Researcher: The target is a bacterial PTS EIIB type-4 domain-containing protein: MVLVRIDDRLLHGQIVEAWVPYCKATCIIVANDEAKKNRVQRLAIESCASRTLTVKVDAVEESVQDAGSEALERERIIVLFSTLKDLIHAYDRGFRFSCINIGNIHHNGFGKQLAKSVYIDKEDEDIIKNLVSLGIDLDIRAVPWDKPVKVMG

The starting minibinder is: MSKKKKFALRALKEMNKFLVKEKFYGEKLAKKYEKKAEELTADEINELMAYILDKKAKDNPELRERAQKLLKKFYEEFGN

Here is the predicted structure of the unmutated complex.
Amino acid sequence: MVLVRIDDRLLHGQIVEAWVPYCKATCIIVANDEAKKNRVQRLAIESCASRTLTVKVDAVEESVQDAGSEALERERIIVLFSTLKDLIHAYDRGFRFSCINIGNIHHNGFGKQLAKSVYIDKEDEDIIKNLVSLGIDLDIRAVPWDKPVKVMG
Amino acid sequence: MSKKKKFALRALKEMNKFLVKEKFYGEKLAKKYEKKAEELTADEINELMAYILDKKAKDNPELRERAQKLLKKFYEEFGN
Repeated sequence: MVLVRIDDRLLHGQIVEAWVPYCKATCIIVANDEAKKNRVQRLAIESCASRTLTVKVDAVEESVQDAGSEALERERIIVLFSTLKDLIHAYDRGFRFSCINIGNIHHNGFGKQLAKSVYIDKEDEDIIKNLVSLGIDLDIRAVPWDKPVKVMG
Repeated sequence: MSKKKKFALRALKEMNKFLVKEKFYGEKLAKKYEKKAEELTADEINELMAYILDKKAKDNPELRERAQKLLKKFYEEFGN
């Protein structure tokens, strides 16, 4: 895996145009139960694929197995979750990472603002504290060329 | 093809013209949406348009509102 990102927009043009080339990614796994079940959402997400970029839509639990699979062993994988809650669900199922990128969490503008596009509620704050206690680095920025916001705590 | 589906496809094409002109996404992605929409029902095409505006324009509320107004005007003029 080359990037684990939280983005409540899931897969969109800024990921394809900025993060994919920055990470030299060859595969994106969108880990989202709702998107997996919904034919229209899957179609919208999978349409972002290209000759050099595979796009998969997985249920959260499926993404844990896919990301660790031999089929994707040689791939440079970006994994996208829409929420920190889904990331923790994947972690509880054996998903492991040393750093997460938090790019978009909006909550309709409610909660504590950590960055222009990042608002966290109490549940998010508790998850962030747990991730920091586990030694996981937080990278809060929307695009690779922004300076990350540091969350010390 | 039903009258509702033909109308939904026209609405999608109008929304795509607007979003491509505003450089929200490229013509290649717009054409993929239009081609895949041929396999969808009218209701699914409307859901696709709503999904695009909700997920892809979330950080640009002015663009989202302009796209919604364009679609509302389109439905008012042609949506019998």

All structures and binding outcomes here are computed, not measured.

Binder G26 sits in a loop, with no steady target contact. How does binding shift, if at all, with G26S?

Modeller: Predicted binding shifts upward, making this the running best. Serine makes no steady contact either, but binder Y33 gains a hydrogen bond to the backbone of target A44, and binder K55 and K58 pack against target D8. Serine may help by restraining the loop.

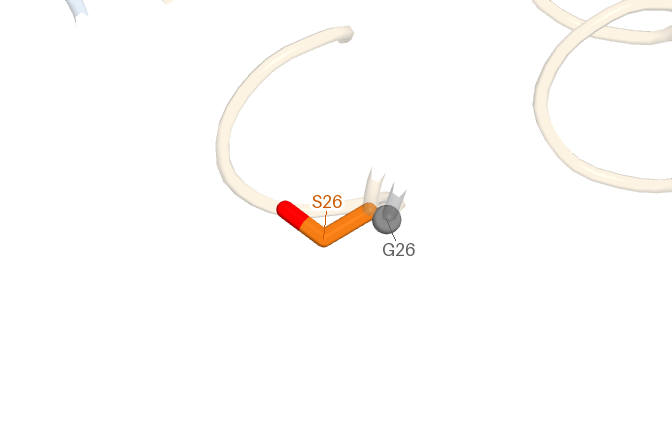
G26S, with no target residue close enough to draw; close-ups show old side chains gray, new ones orange and target residues blue. These views use one predicted model apiece and draw its polar contacts as dashes; the text counts only contacts that most of the models share.

Researcher: Binder K36 in helix 2 rests on target L43, and Y51 in helix 3 on target Q41 and A44. What would you expect from K36L/Y51M?

Modeller: Expect weaker binding. Leucine adds target A44, but methionine loses it, and helix 2 gives up some contact with target S47. Either substitution could be responsible.

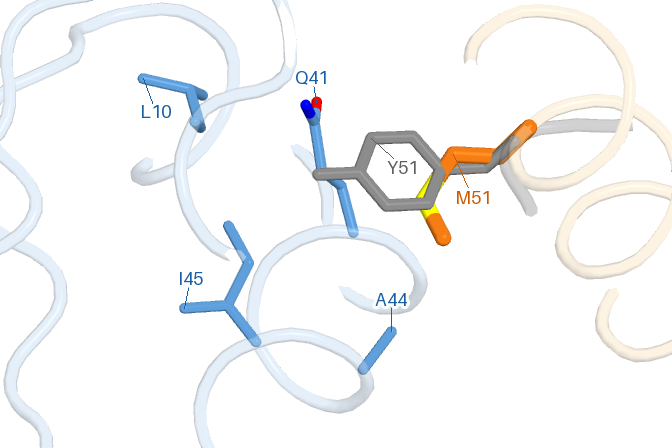
Y51M with target L10, Q41, A44 and I45.

Researcher: Binder Y33 contacts target A44 and S47, and loop residue L40 touches target L43. Could Y33E/L40F give a tighter hold?

Modeller: No, the predicted hold is looser. Phenylalanine covers target R39, V40 and L43, but glutamate touches only L43, and binder L29 and K32 stop packing on target S47. Losing the tyrosine ring plausibly unseats helix 2.

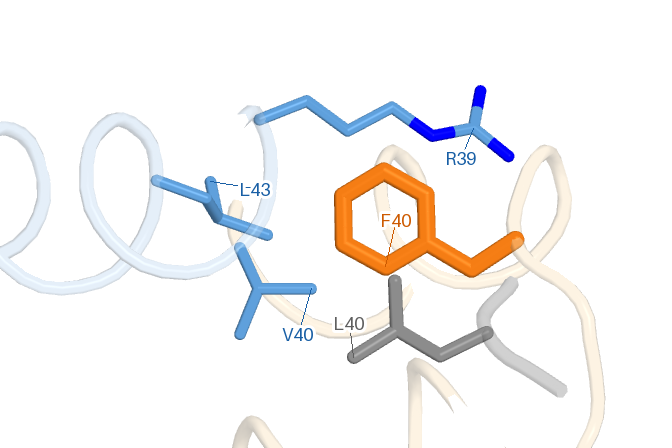
L40F with target R39, V40 and L43.

Researcher: Binder K32 bonds to the backbone of target S47 and A49, E44 forms a salt bridge with target R39, and L48 covers target V40 and A44. Does K32N/E44Q/L48F shift binding?

Modeller: The prediction hardly shifts, so the running best stays. Asparagine keeps the S47 bond and phenylalanine adds target L43. Glutamine loses the salt bridge, but binder E39 forms one with R39, perhaps compensating.

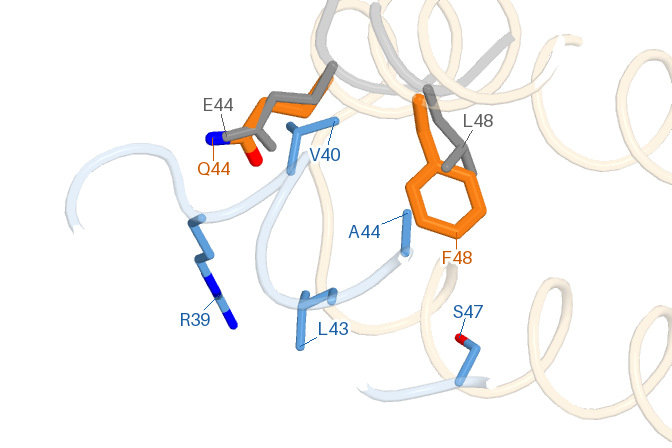
L48F and E44Q with target R39, V40, L43, A44 and S47.

Researcher: Binder K36 touches target L43, and the backbone of K56, in helix 3, bonds to target R9. What about K36N/K56N?

Modeller: Expect stronger binding; both substitutions join the running best. N36 keeps L43 and hydrogen-bonds to target S47, while N56 only brushes target R9, H12 and G13. The new bond may help, as may less positive charge near R9.

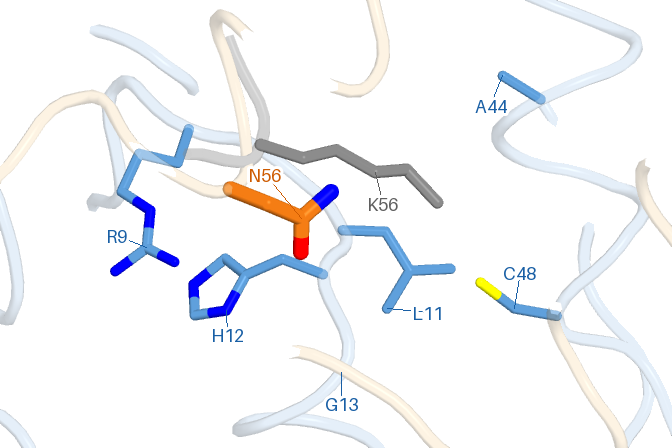
K56N with target R9, H12, G13 and neighbours.

Researcher: Binder Y33 packs on target A44 and S47, N36 bonds to S47, and E47 in helix 3 bonds to target N38. Could Y33Q/N36K/E47D tighten the hold?

Modeller: No, the modelled hold is far looser. Lysine finds a salt bridge with target E46, but glutamine and aspartate barely reach the target. Losing ring packing and both hydrogen bonds probably outweighs that gain.

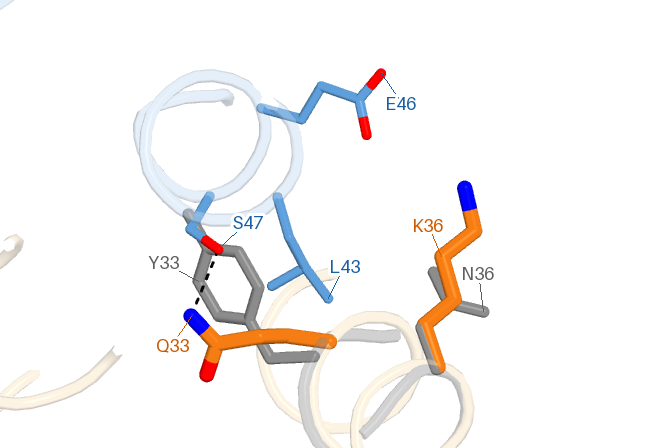
N36K and Y33Q with target L43, E46 and S47, the old binder laid onto the new pose.

Researcher: Binder E39's backbone bonds to target R39, Y51 lies against target Q41 and A44, and loop residue D59 bonds to target H106. How does E39D/Y51V/D59S shift binding?

Modeller: Downward, in the prediction. Aspartate keeps the backbone bond, but valine only grazes the target and serine has no steady contact. Both seem too short to replace what is lost.

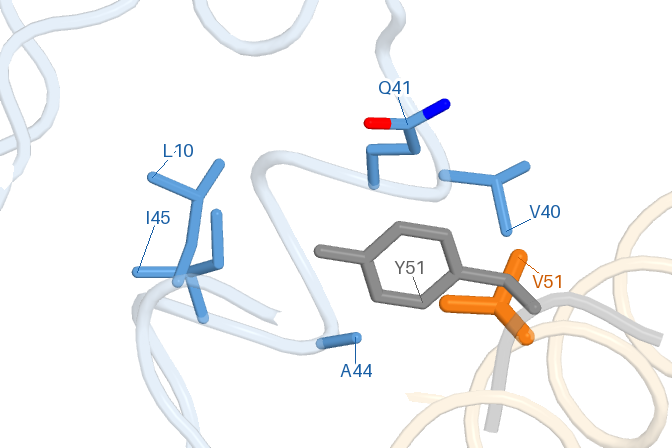
Y51V with target V40, Q41, A44 and neighbours.

Researcher: Binder F24, in a loop, skims target G13, and N36 contacts target L43 and S47. What would you expect from F24Y/N36K?

Modeller: Expect weaker binding. Tyrosine remains peripheral, while lysine keeps L43 but loses the hydrogen bond to S47. That loss is the likelier cause, though it isn't isolated.

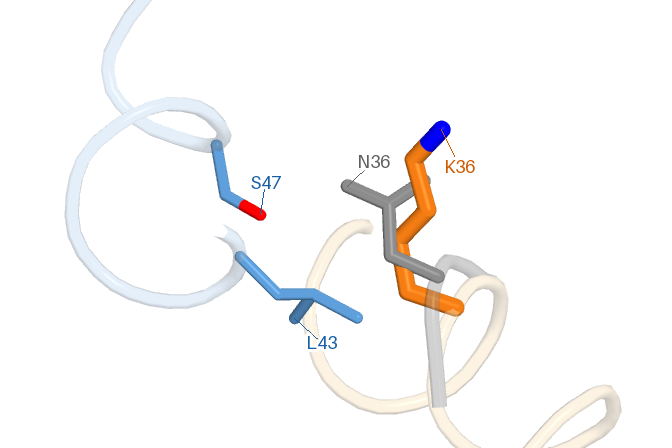
N36K with target L43 and S47.

Researcher: At that same binder position, beside target L43 and S47, could N36Y give a tighter hold?

Modeller: No, the predicted hold is far looser, and no reliable bound arrangement emerges. This substitution alone is enough, perhaps because a rigid ring cannot fit against the target helix here.

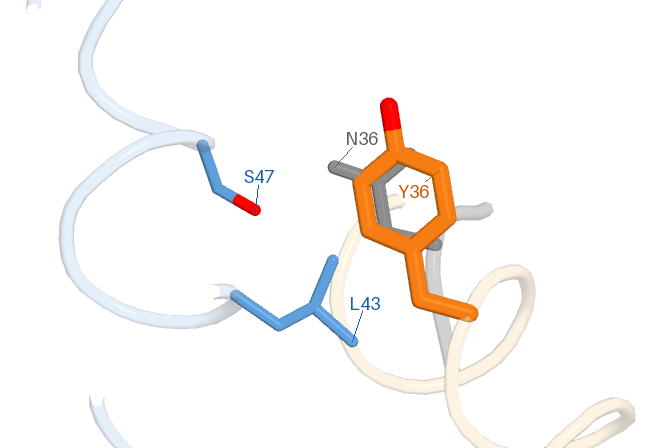
N36Y with target L43 and S47.

Researcher: Binder F24 skims target G13, and E39 in helix 2 bonds through its backbone to target R39. Does F24M/E39Q shift binding?

Modeller: Computed binding shifts upward, and both are carried forward. Methionine still only skims G13. Glutamine keeps the backbone bond and adds packing on target L43, a greasy neighbour that may prefer an uncharged partner. Either could contribute.

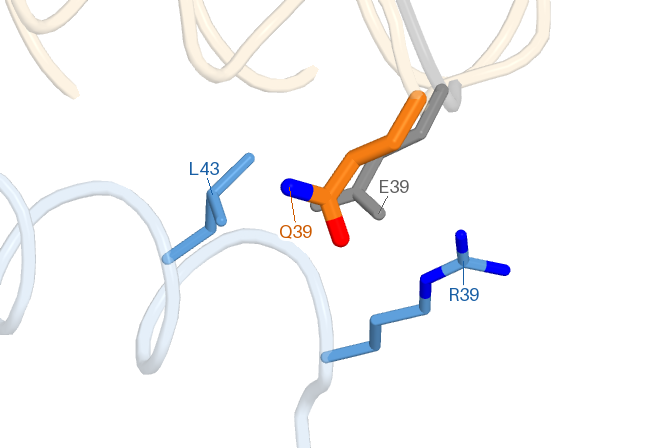
E39Q with target R39 and L43.

Researcher: Binder K23, in a loop, and I45, in helix 3, have no steady target contact. What about K23G/I45V?

Modeller: Expect roughly unchanged binding. Neither replacement engages the target, and the running best stands.

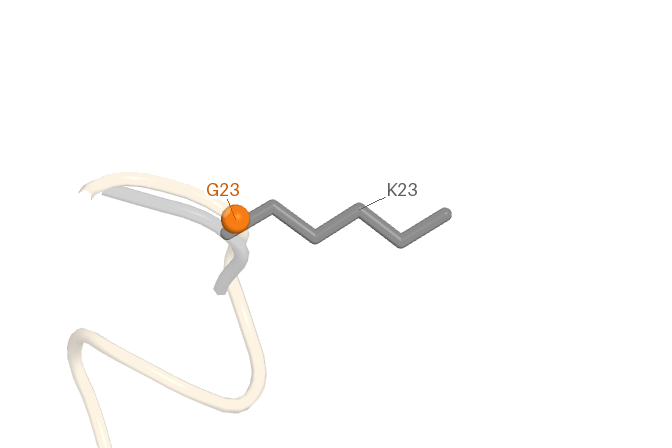
K23G, with no target residue close enough to draw.

Researcher: Binder K32 packs on target S47 and bonds to target A49's backbone, while N46 and N60 lack steady contacts. Could K32S/N46K/N60E tighten the hold?

Modeller: Yes, the predicted hold is tighter, giving a new running best. Serine bonds to the backbone of S47, and binder K58 now packs on target H106. K46 and E60 stay off the interface. A short hydroxyl may suit that exposed backbone, but the three share the credit.

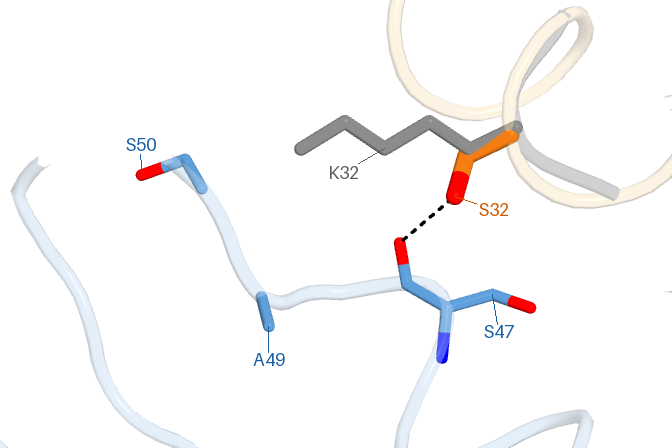
K32S with target S47, A49 and S50.

Researcher: Binder Y25, in a loop, lightly touches target G13. How does Y25W shift binding?

Modeller: Predicted binding shifts downward. Tryptophan makes no steady contact, and losing so faint a touch hardly explains the drop.

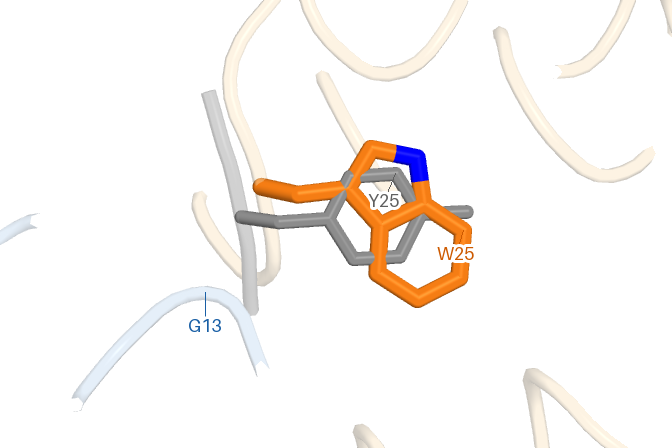
Y25W with target G13.

Researcher: Binder N36 contacts target L43 and S47, L48 covers target V40 and A44, and K55 bonds to target D8 and R9. What would you expect from N36Y/L48R/K55D?

Modeller: Expect much weaker binding, with no credible placement of the binder. Arginine on a hydrophobic patch and aspartate near D8 look unfavorable, but N36Y alone already has this effect.

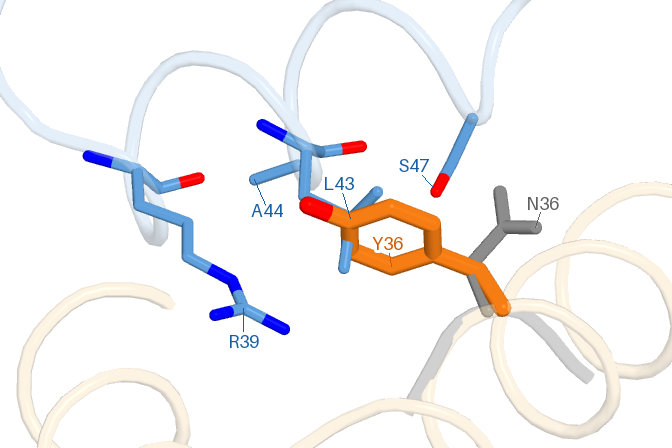
N36Y with target R39, L43, A44 and S47, the variant laid onto the earlier design's pose.

Researcher: Binder R64, in helix 4, has no steady target contact. Could R64K tighten the hold?

Modeller: No, the modelled hold stays similar. Lysine keeps the charge and also stays off the target, so it isn't adopted.

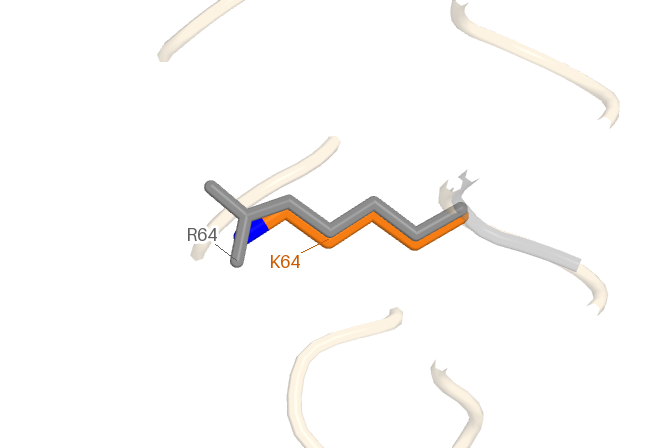
R64K, with no target residue close enough to draw.

Researcher: Binder E44 now just packs on target V40. Does E44D shift binding?

Modeller: The prediction hardly moves, and E44 stays. Aspartate still touches V40, although binder Q39 and L40 lose contacts with target R39. Those contacts may matter little.

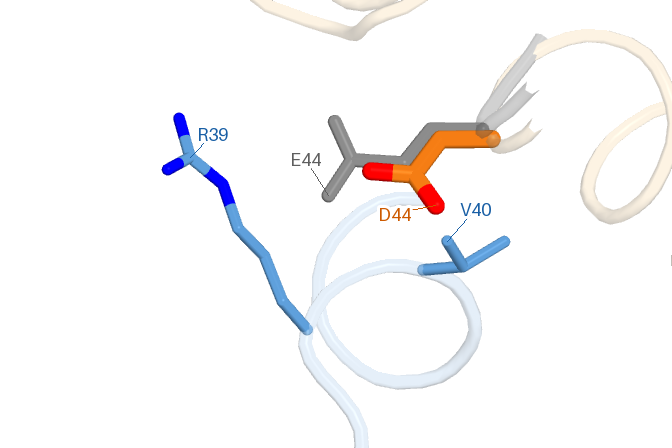
E44D with target R39 and V40.

Researcher: Binder N36 meets target L43 and S47, Y51 meets target Q41 and A44, and D59 pairs with target R9 and H106. What about N36Y/Y51A/D59I?

Modeller: Expect much weaker binding, with no dependable complex. Alanine removes a ring and isoleucine cannot form a salt bridge, but N36Y masks whatever they cost.

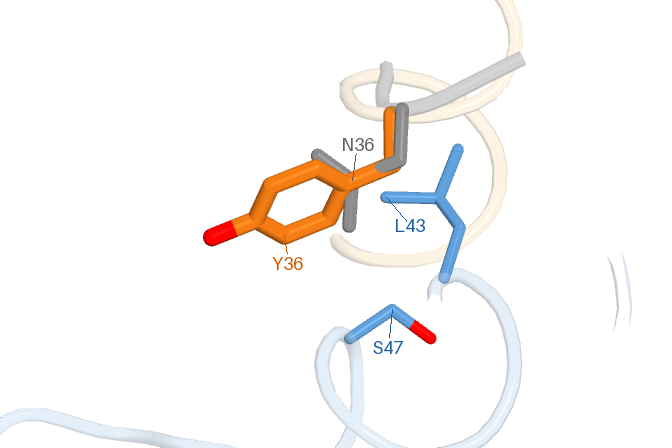
N36Y with target L43 and S47.

Researcher: Which design is best overall?

Modeller: The one carrying F24M/G26S/K32S/K36N/E39Q/N46K/K56N/D59 unchanged alongside N60E, with a confidently modelled interface and far better predicted binding than the start: MSKKKKFALRALKEMNKFLVKEKMYSEKLAKSYEKNAEQLTADEIKELMAYILDKNAKDEPELRERAQKLLKKFYEEFGN

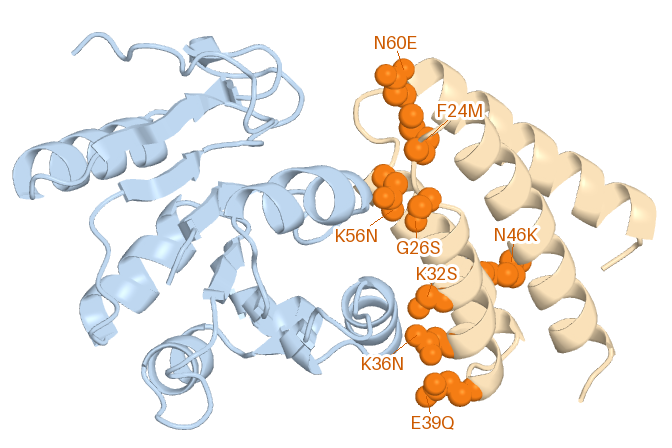
The final complex, target pale blue and binder pale orange, with side chains that differ from the start as orange spheres.

Researcher: What does this target want from a binder?

Modeller: The predictions favor hydrophobic cover over target V40, L43 and A44, supplied by binder L40 and L48, with tyrosines at 33 and 51. Around target S47, they favor short hydrogen-bonding side chains, binder S32 and N36. Binder Q39 adds packing on target L43, and E47 reaches target N38. At the other patch, binder K55, N56, K58 and D59 engage the target around D8, R9 and H106, with the aspartate countering R9's charge.

Above all, avoid tyrosine at binder position 36, and avoid tryptophan at 25. Designs replacing Y33 or Y51, shortening E47 or removing D59's charge also fare worse in the predictions, though always alongside other substitutions.